# Antibody Fv design against a BFD-like [2Fe-2S]-binding domain

The target was a BFD-like [2Fe-2S]-binding domain-containing protein from Planctomycetota.

Target sequence: MKPDDNLCLCFHVSRRKVEQFIRVEQPRRASELSQCFGAGTGCGWCRPFLQRLFDSSQPDSESLPEPERYQSDRQDYRQQQSGER

Starting Fv, with the heavy chain (HC) and light chain (LC) each numbered sequentially: VH: QVQLRESGPGLVKPSQTLSLTCTVSGDSVSSEGIFWNWIRQRPGRGLEWIGYILSDGTTYYNPSLRSRIAISLETAKNQLSLRLSSVSAADTAIYYCARMITIDIGDDGSLIFDFWGQGTLVTVSS VL: DIQMTQSPSSLSASVGDRVTITCRASHNVNNELNWYQQKPGKAPKLLIYAASNLYSGVPSRFSGSGSRTDFTLTISSLQPEDFAAYYCQQHESPPLTFGQGTRLEIK

A model of the two together, with the target as the first chain:
């Protein structure tokens, strides 16, 4: 996943926006990343990846899935959520 | 048709707290994916973004004003509010509330302010 | 914070003129830039979103161009109703910031 790729697909929040928010605002908890344009407050798919960037000493070096796989896995996640309801 | 309307006192004394309410009609402040914003315009100056609140209560405030701001939702009345503490003459401005949404661009999206209130003038004076 | 600088601060032009207003960002904002028009005593009104997309209901004489740090709003043939202030605004990074505005006066 490159900087311009969207990490939160619900709100179109790119990886670079999240990384910049972490660097500048220095949030105390991963849940505070929602202050960055609502990241993680939609379908919930991106929350584990937001946590991974938050926990990292070097977020720009974190290995995140490529966009095609990321979107495909999210689609499966969302279908699982709809199917239960 | 979405409408926003600011209300509150037009005159506030220095060191007091400025309190404004924005009443929303044609939409719900609890709607997902919507950012409810406060923006102000000081005399002879441009627009200054104050902050936003999401339906789950998540807020983000302009760092320049952050220590003095509180934005909240009153879902029962379909309103958002702004409190700005310790005001001075520099806080004299027209205050707007505004809805911010994502507009589609192909497979992506972009943020826009699509509806604004008419604005309310608040004067800070002795 | 990303600072947005508009040029010129004000200008006068005649009906029918081509008018160009520029906006420069202190940091890369990609295409995350909007243009708003504000008439005296009124709230701002969206013209252009994502640098170059014309908002619904906005006359086709308005256009936007640019990316990253340098952006332009163009009015191809100025009309009397275009007398207003114009603001660029970025949403790449909070806090959301506006340019200082450009005041357009019709001769």
């Amino acid at each position: 996943m490159k900087p311009d790729d969207n990490l939160c697909l619900c709100f179109h929040v790119s990886r670079r926006k999240v990384e910049q928010f972490i660097r500048v605002e220095q949030p105390r908890r991963a849940s505070e990343l929602s202050q960055c344009f609502g990241a993680g407050t939609g379908c919930g798919w991106c929350r584990p990846f937001l946590q991974r960037l938050f926990d990292s000493s070097q977020p720009d070096s974190e290995s995140l899935p490529e966009p095609e796989r990321y979107q495909s896995d999210r689609q499966d996640y969302r279908q699982q959520q709809s199917g239960e309801r | 048709q979405v409408q926003l309307r600011e209300s509150g006192p037009g005159l506030v004394k220095p060191s007091q707290t400025l309190s404004l309410t924005c009443t929303v009609s044609g939409d719900s402040v609890s709607s997902e994916g919507i950012f409810w914003n406060w923006i102000r315009q000081r005399p002879g100056r441009g627009l200054e973004w104050i902050g936003y609140i999401l339906s789950d209560g998540t807020t983000y405030y302009n760092p320049s004003l952050r220590s003095r701001i509180a934005i909240s939702l009153e879902t029962a009345k379909n309103q958002l509010s702004l409190r700005l503490s310790s005001v001075s003459a520099a806080d004299t401005a027209i205050y707007y509330c505004a809805r911010m949404i994502t507009i589609d661009i192909g497979d992506d999206g972009s943020l826009i302010f699509d509806f604004w209130g008419q604005g309310t003038l608040v004067t800070v004076s002795s | 914070d990303i600072q947005m600088t508009q040029s010129p601060s004000s200008l006068s032009a005649s009906v029918g003129d081509r008018v160009t207003i520029t906006c420069r960002a202190s940091h890369n904002v990609n295409n995350e830039l909007n243009w708003y028009q504000q008439k005296p005593g009124k709230a701002p009104k969206l013209l252009i979103y994502a640098a170059s997309n014309l908002y619904s209901g906005v006359p086709s004489r308005f256009s936007g161009s640019g990316s990253r740090t340098d952006f332009t709003l163009t009015i191809s043939s100025l009309q009397p109703e275009d007398f207003a202030a114009y603001y660029c605004q970025q949403h790449e990074s909070p806090p959301l910031t506006f340019g200082q505005g450009t005041r357009l006066e019709i001769k």

All structures and binding changes described here were computational predictions, not laboratory measurements.

## Polar contacts of CDR-H2 and CDR-H3

With HC Y60→K in place, predicted binding was weaker than for the baseline, which was then the starting design. The CDR-H2 tyrosine had rested against target F21, E25 and Q35 and formed a hydrogen bond with E25. Lysine could in principle pair with that glutamate, but the variant could not be placed reliably on the target. A flexible, charged chain was probably a poor substitute for a flat ring with a hydroxyl at its tip.

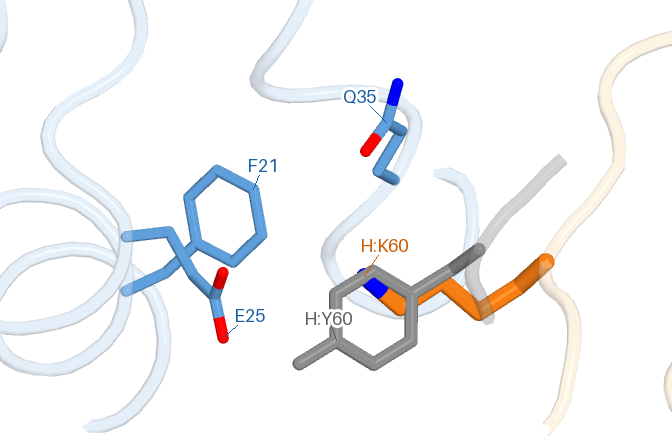
HC Y60→K beside target F21, E25 and Q35, with the old side chain in gray, the new one in orange and target residues in blue. Throughout, dashed lines are the polar contacts of just the one model drawn; only those that persist from model to model count as bonds in the text.

The HC D108→F variant was compared with the baseline, and its computed binding was worse. In CDR-H3, the aspartate had made hydrogen bonds to target N6 and H12. Phenylalanine is much bulkier and has no polar side-chain atoms to replace them. The modelled complex was too uncertain to show new contacts, but the loss of those bonds was a likely cause. The aspartate stayed.

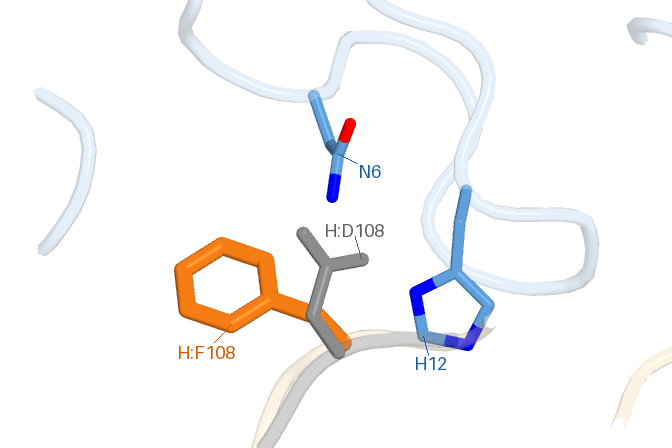
HC D108→F near target N6 and H12.

## CDR-H2 and the light-chain loops

The sequence containing HC T58→H and LC E92→K was predicted to bind far more loosely. HC T58 had fitted against target S34 and Q35, while LC E92 in CDR-L3 had formed a salt bridge with target R16 and lain against K17. No dependable binding geometry emerged. Lysine would put a positive charge beside two basic residues, and histidine might crowd the threonine's site, but their effects could not be separated. Neither edit was kept.

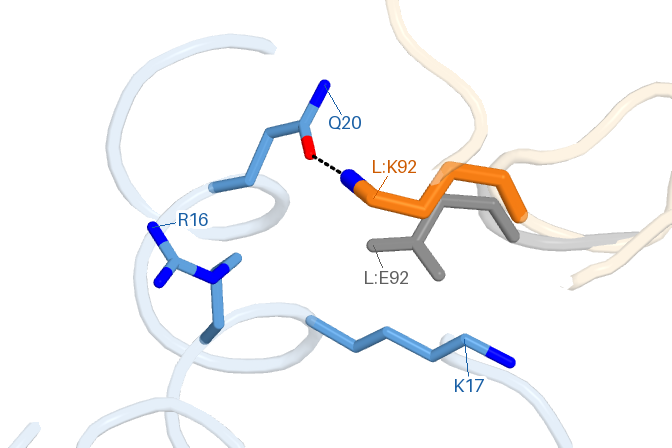
LC E92→K near target R16, K17 and Q20.

When introduced together, HC Y60→W, LC E32→T and LC S93→V greatly impaired predicted binding. Each removed a polar group that had been in use: HC Y60 had hydrogen-bonded to target E25, LC E32 had formed a salt bridge with target K17, and LC S93 had hydrogen-bonded to target Q20. The variant's position on the target was uncertain, so the loss could not be traced to any one of them. The baseline was unchanged.

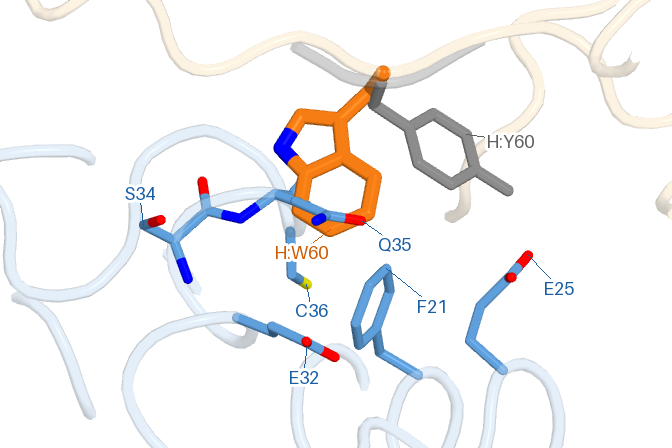
HC Y60→W, with the variant laid onto the earlier design's pose, near target F21, E25, E32, S34, Q35 and C36.

With HC L54→F, LC N30→D and LC S93→Y in place, modelled binding was far weaker than for the baseline. HC L54 had only grazed target G38 and T41, and LC N30 had been in similarly faint contact with target D4 and R16. LC S93 had supplied its hydrogen bond to target Q20. The two new rings may have been hard to accommodate, and the aspartate could have met either attraction from R16 or repulsion from D4. Without a trustworthy complex these remained guesses, and all three edits were dropped.

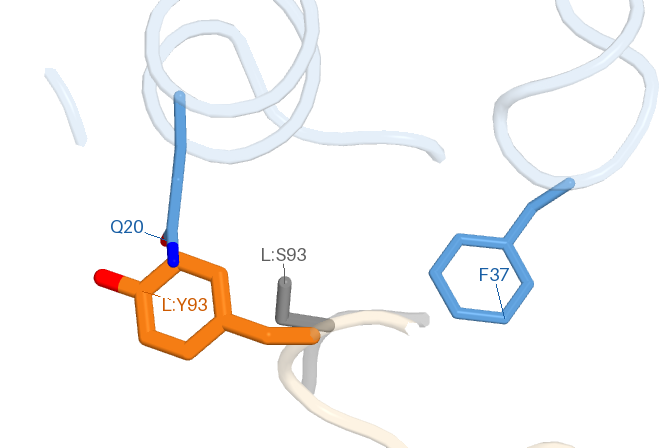
LC S93→Y, with the variant laid onto the earlier design's pose, near target Q20 and F37.

## Around target F11, H12 and R16

The HC G33→Y variant was predicted to bind better than the baseline. Glycine at this CDR-H1 position had hardly reached target F11, whereas the tyrosine lay against both C10 and F11. HC L54 also came into contact with F11. The ring appeared to fill unused space and cover more of the target's nonpolar surface. This variant became the baseline.

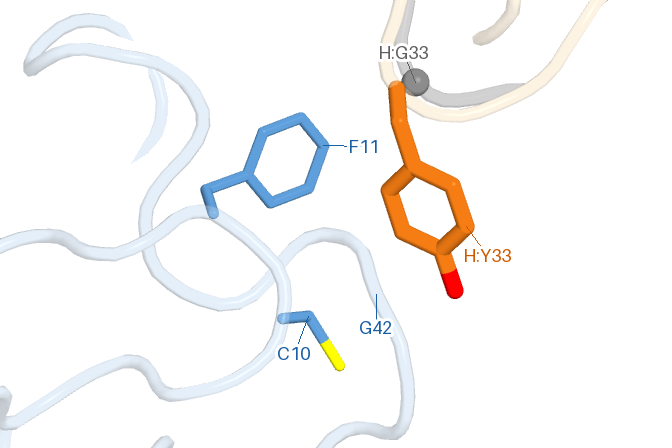
HC G33→Y beside target C10, F11 and G42.

The sequence containing HC Y52→H, HC L54→M and LC E92→G was expected to bind far more loosely. HC Y52 had rested on target F37 and hydrogen-bonded to the backbone of Q35 and F37, and HC L54 had leaned on target F11. In this baseline, LC E92 only brushed target R16, K17, Q20 and F37. The variant gave no reliable pose. A shorter histidine might not reach the tyrosine's backbone partners, and glycine might loosen CDR-L3, although neither idea was tested alone. The edits were discarded.

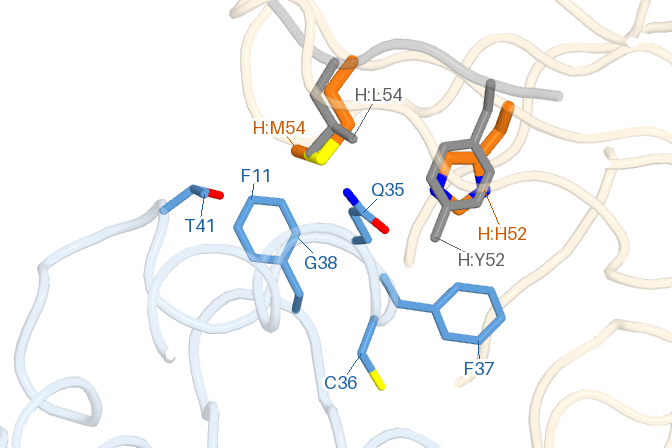
HC L54→M and HC Y52→H near target F11, Q35, C36, F37, G38 and T41.

When introduced into this binder, HC D56→S and LC N30→H improved predicted binding. In CDR-L1, the asparagine had by then settled against target R16, and histidine kept that contact while adding a hydrogen bond. In CDR-H2, the smaller serine largely gave up the aspartate's contact with target T41, and nearby HC T58 gained a hydrogen bond to target S34. Either new bond could have helped, so the credit belonged to the pair. Both edits were carried forward.

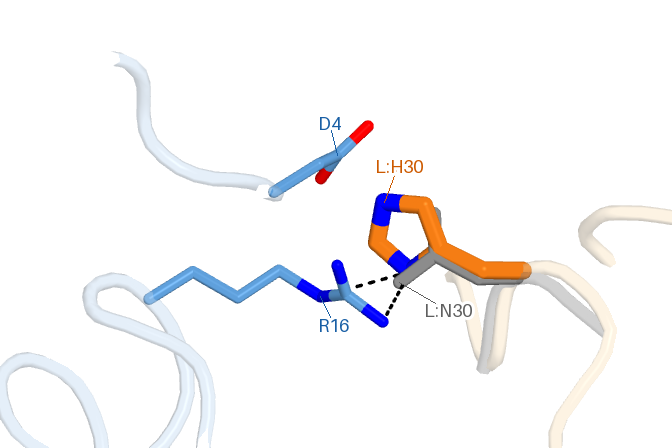
LC N30→H beside target D4 and R16.

With HC T102→H, HC D104→E and LC S93→R in place, computed binding was stronger than for the baseline. HC T102 had touched only target H12; histidine lay against both F11 and H12 and hydrogen-bonded to the F11 backbone. HC position 104 had no consistent target contact with either acid. LC S93 had by then only skimmed target Q20 and F37, and arginine did much the same while also approaching V24. The histidine offered the clearest structural explanation, though it was not isolated. All three edits entered the baseline.

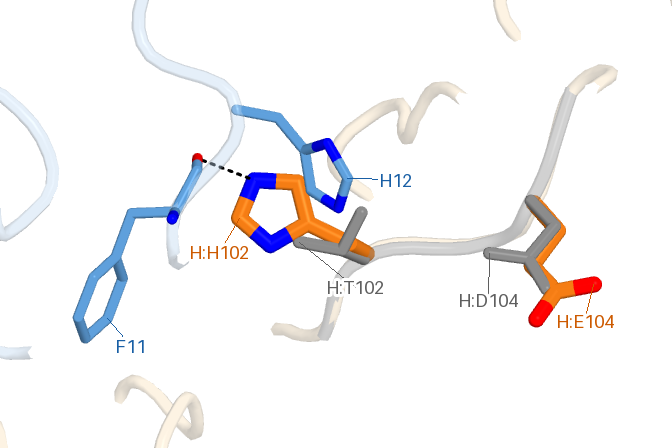
HC T102→H and HC D104→E, with target F11 and H12.

## CDR-L1, target K17 and the heavy-chain loops

The LC E32→D variant was judged about equal to the baseline in predicted binding. Glutamate had lain along target K17 and formed a salt bridge with it. The shorter aspartate lost that packing but formed salt bridges with both R16 and K17. The two arrangements may have offset each other, suggesting that either acid could serve here. The baseline kept glutamate.

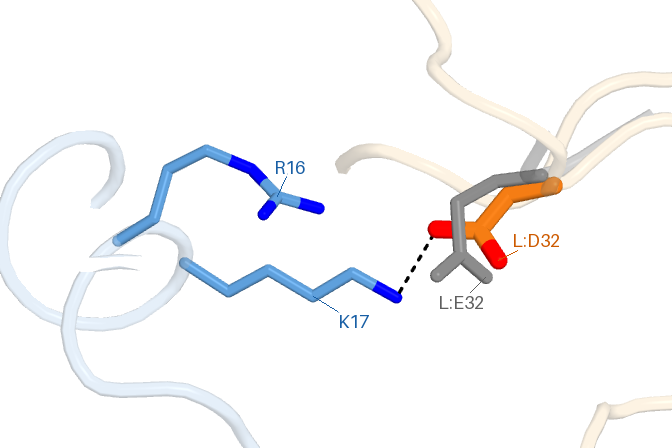
LC E32→D beside target R16 and K17.

The sequence containing HC T59→E and LC E32→P was predicted to bind more loosely. HC position 59 made only glancing contact with target Q35 before and after. Proline at LC 32 lost the salt bridge to target K17 and scarcely reached R16 or K17. Although LC H91 gained contact with target F37, three other interactions disappeared: HC T58 packing on target Q35, the HC R66 salt bridge to target E25, and the HC H102 hydrogen bond to the target F11 backbone. Removing the acid and constraining CDR-L1 were plausible causes, but HC E59 might also have contributed. Neither edit was retained.

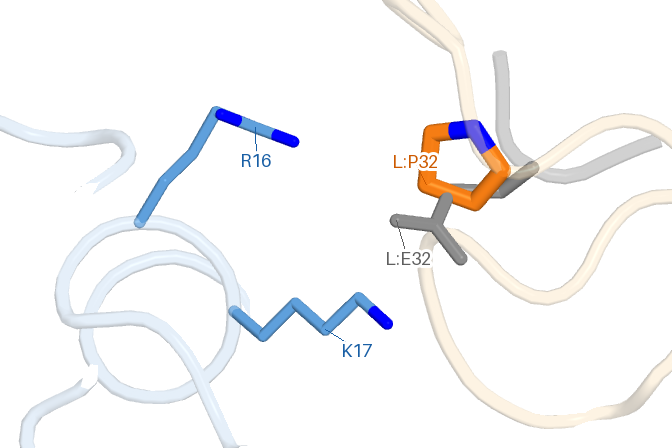
LC E32→P beside target R16 and K17.

When introduced together, HC L54→P and HC S56→V impaired modelled binding. Proline lost the leucine's contact with target F11, while valine sat more firmly on target T41 than serine had. The backbones of HC T58 and T59 gained hydrogen bonds to target S34 and Q35, respectively, and HC F35 reached target G38. However, HC T58 no longer packed on target S34, HC G109 lost its backbone hydrogen bond to target H12, and LC P94 left target F21. The pair seemed to have shifted CDR-H2, with the new contacts failing to make up for the old. The baseline stood.

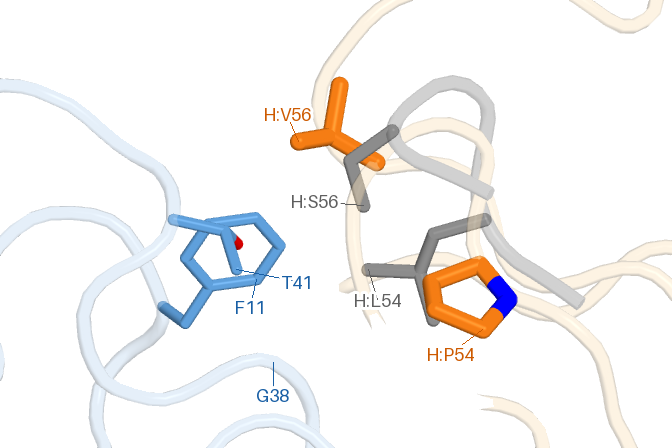
HC L54→P and HC S56→V near target F11, G38 and T41.

With HC H102→F, LC H30→G and LC L96→I in place, predicted binding was weaker than for the baseline. Phenylalanine still touched target H12 but lost both the packing on F11 and the hydrogen bond to its backbone. Glycine gave up all of LC H30's contact with target R16, whereas isoleucine remained on target F37 as leucine had. HC T58 also lost its hydrogen bond to target S34, and HC D108 lost those to target N6 and H12. The pattern suggested that both histidines had been useful, without showing which mattered more. These edits were not adopted.

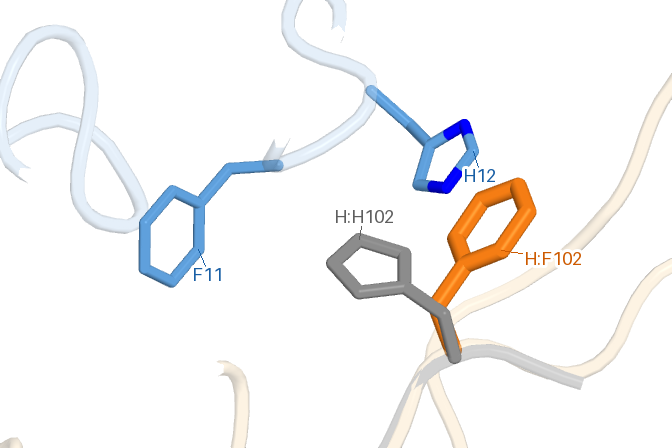
HC H102→F beside target F11 and H12.

## CDR-H1 and CDR-H2

The HC I34→V variant was essentially level with the baseline in computed binding. Neither side chain made lasting contact with the target, even though the position lay between the contacting residues HC Y33 and F35. Trimming one methyl group there probably left the loop much as it was. Isoleucine was kept.

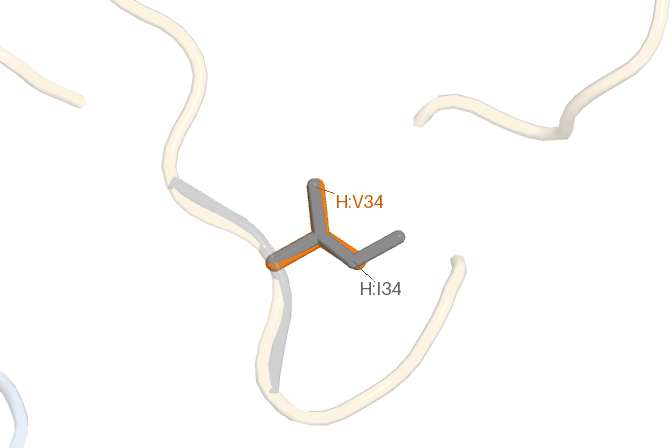
HC I34→V, with no target residue close enough to be drawn.

The sequence containing HC Y60→W alone was predicted to bind far more loosely. Tryptophan still lay against target F21, E25 and Q35, but the hydrogen bond to E25 was gone. So were the HC R66 salt bridge to E25 and HC T58's hydrogen bond to target S34 and packing on Q35. LC R93 gained packing and a hydrogen bond with target Q20, which did not compensate. The larger ring apparently disturbed a polar network that tyrosine had fitted. This edit might therefore have been enough to explain the loss in the earlier triple variant that contained it. Tyrosine stayed.

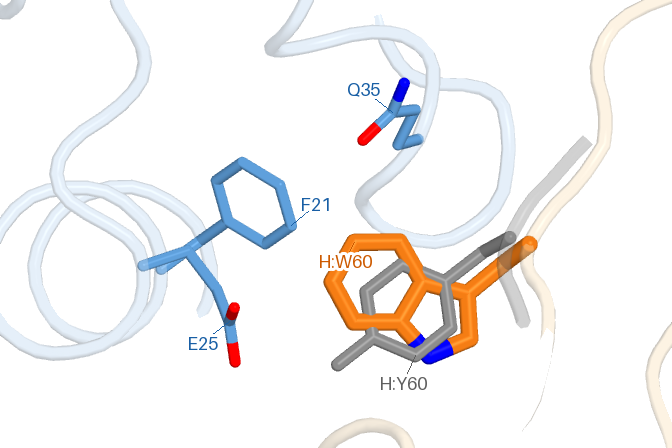
HC Y60→W beside target F21, E25 and Q35.

## The resulting design and the target's preferences

The best design carried HC G33→Y, D56→S, T102→H and D104→E, together with LC N30→H and S93→R. Its interface was modelled with confidence, and its predicted binding was far better than that of the starting design.

Final sequence: VH: QVQLRESGPGLVKPSQTLSLTCTVSGDSVSSEYIFWNWIRQRPGRGLEWIGYILSSGTTYYNPSLRSRIAISLETAKNQLSLRLSSVSAADTAIYYCARMIHIEIGDDGSLIFDFWGQGTLVTVSS VL: DIQMTQSPSSLSASVGDRVTITCRASHNVHNELNWYQQKPGKAPKLLIYAASNLYSGVPSRFSGSGSRTDFTLTISSLQPEDFAAYYCQQHERPPLTFGQGTRLEIK

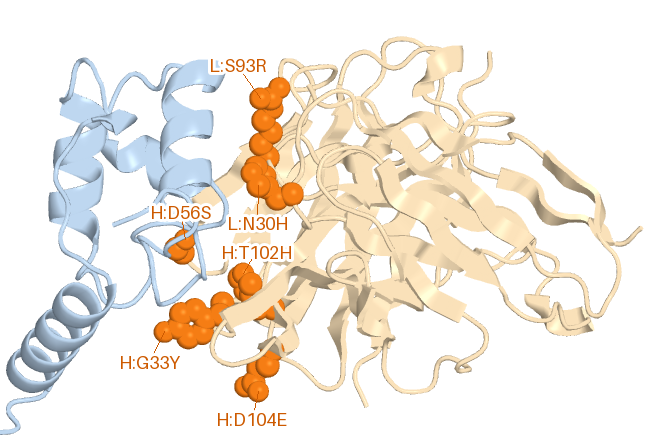
The whole final complex, with the target in pale blue, the binder in pale orange and side chains that differ from the start as orange spheres.

The predictions favored aromatic and nonpolar cover for two target phenylalanines. Target F11 was met by HC Y33, F35, L54 and H102, and target F37 by HC F35, Y52 and L111 and LC P94 and L96. Of these, only HC Y33 was shown by a single edit to improve predicted binding; the case for the others rested on contacts or combined edits.

Around those rings, the models favored well-fitted polar partners. Tyrosine was preferred at HC 60, where it shared target E25 with framework residue HC R66, and aspartate at HC 108, facing target N6 and H12. The best design also had histidines that both packed and hydrogen-bonded, at HC 102 against target F11 and at LC 30 against target R16, plus a small hydroxyl side chain at HC 58 beside target S34. The basic target residues R16 and K17 appeared to suit acids: glutamate at LC 92, and glutamate or aspartate at LC 32.

The predictions argued most directly against lysine or tryptophan at HC 60 and phenylalanine at HC 108. With less certainty, since those edits came in groups, they also argued against removing the light-chain acids, replacing HC Y52 or the two added histidines, and placing proline at HC 54 or LC 32.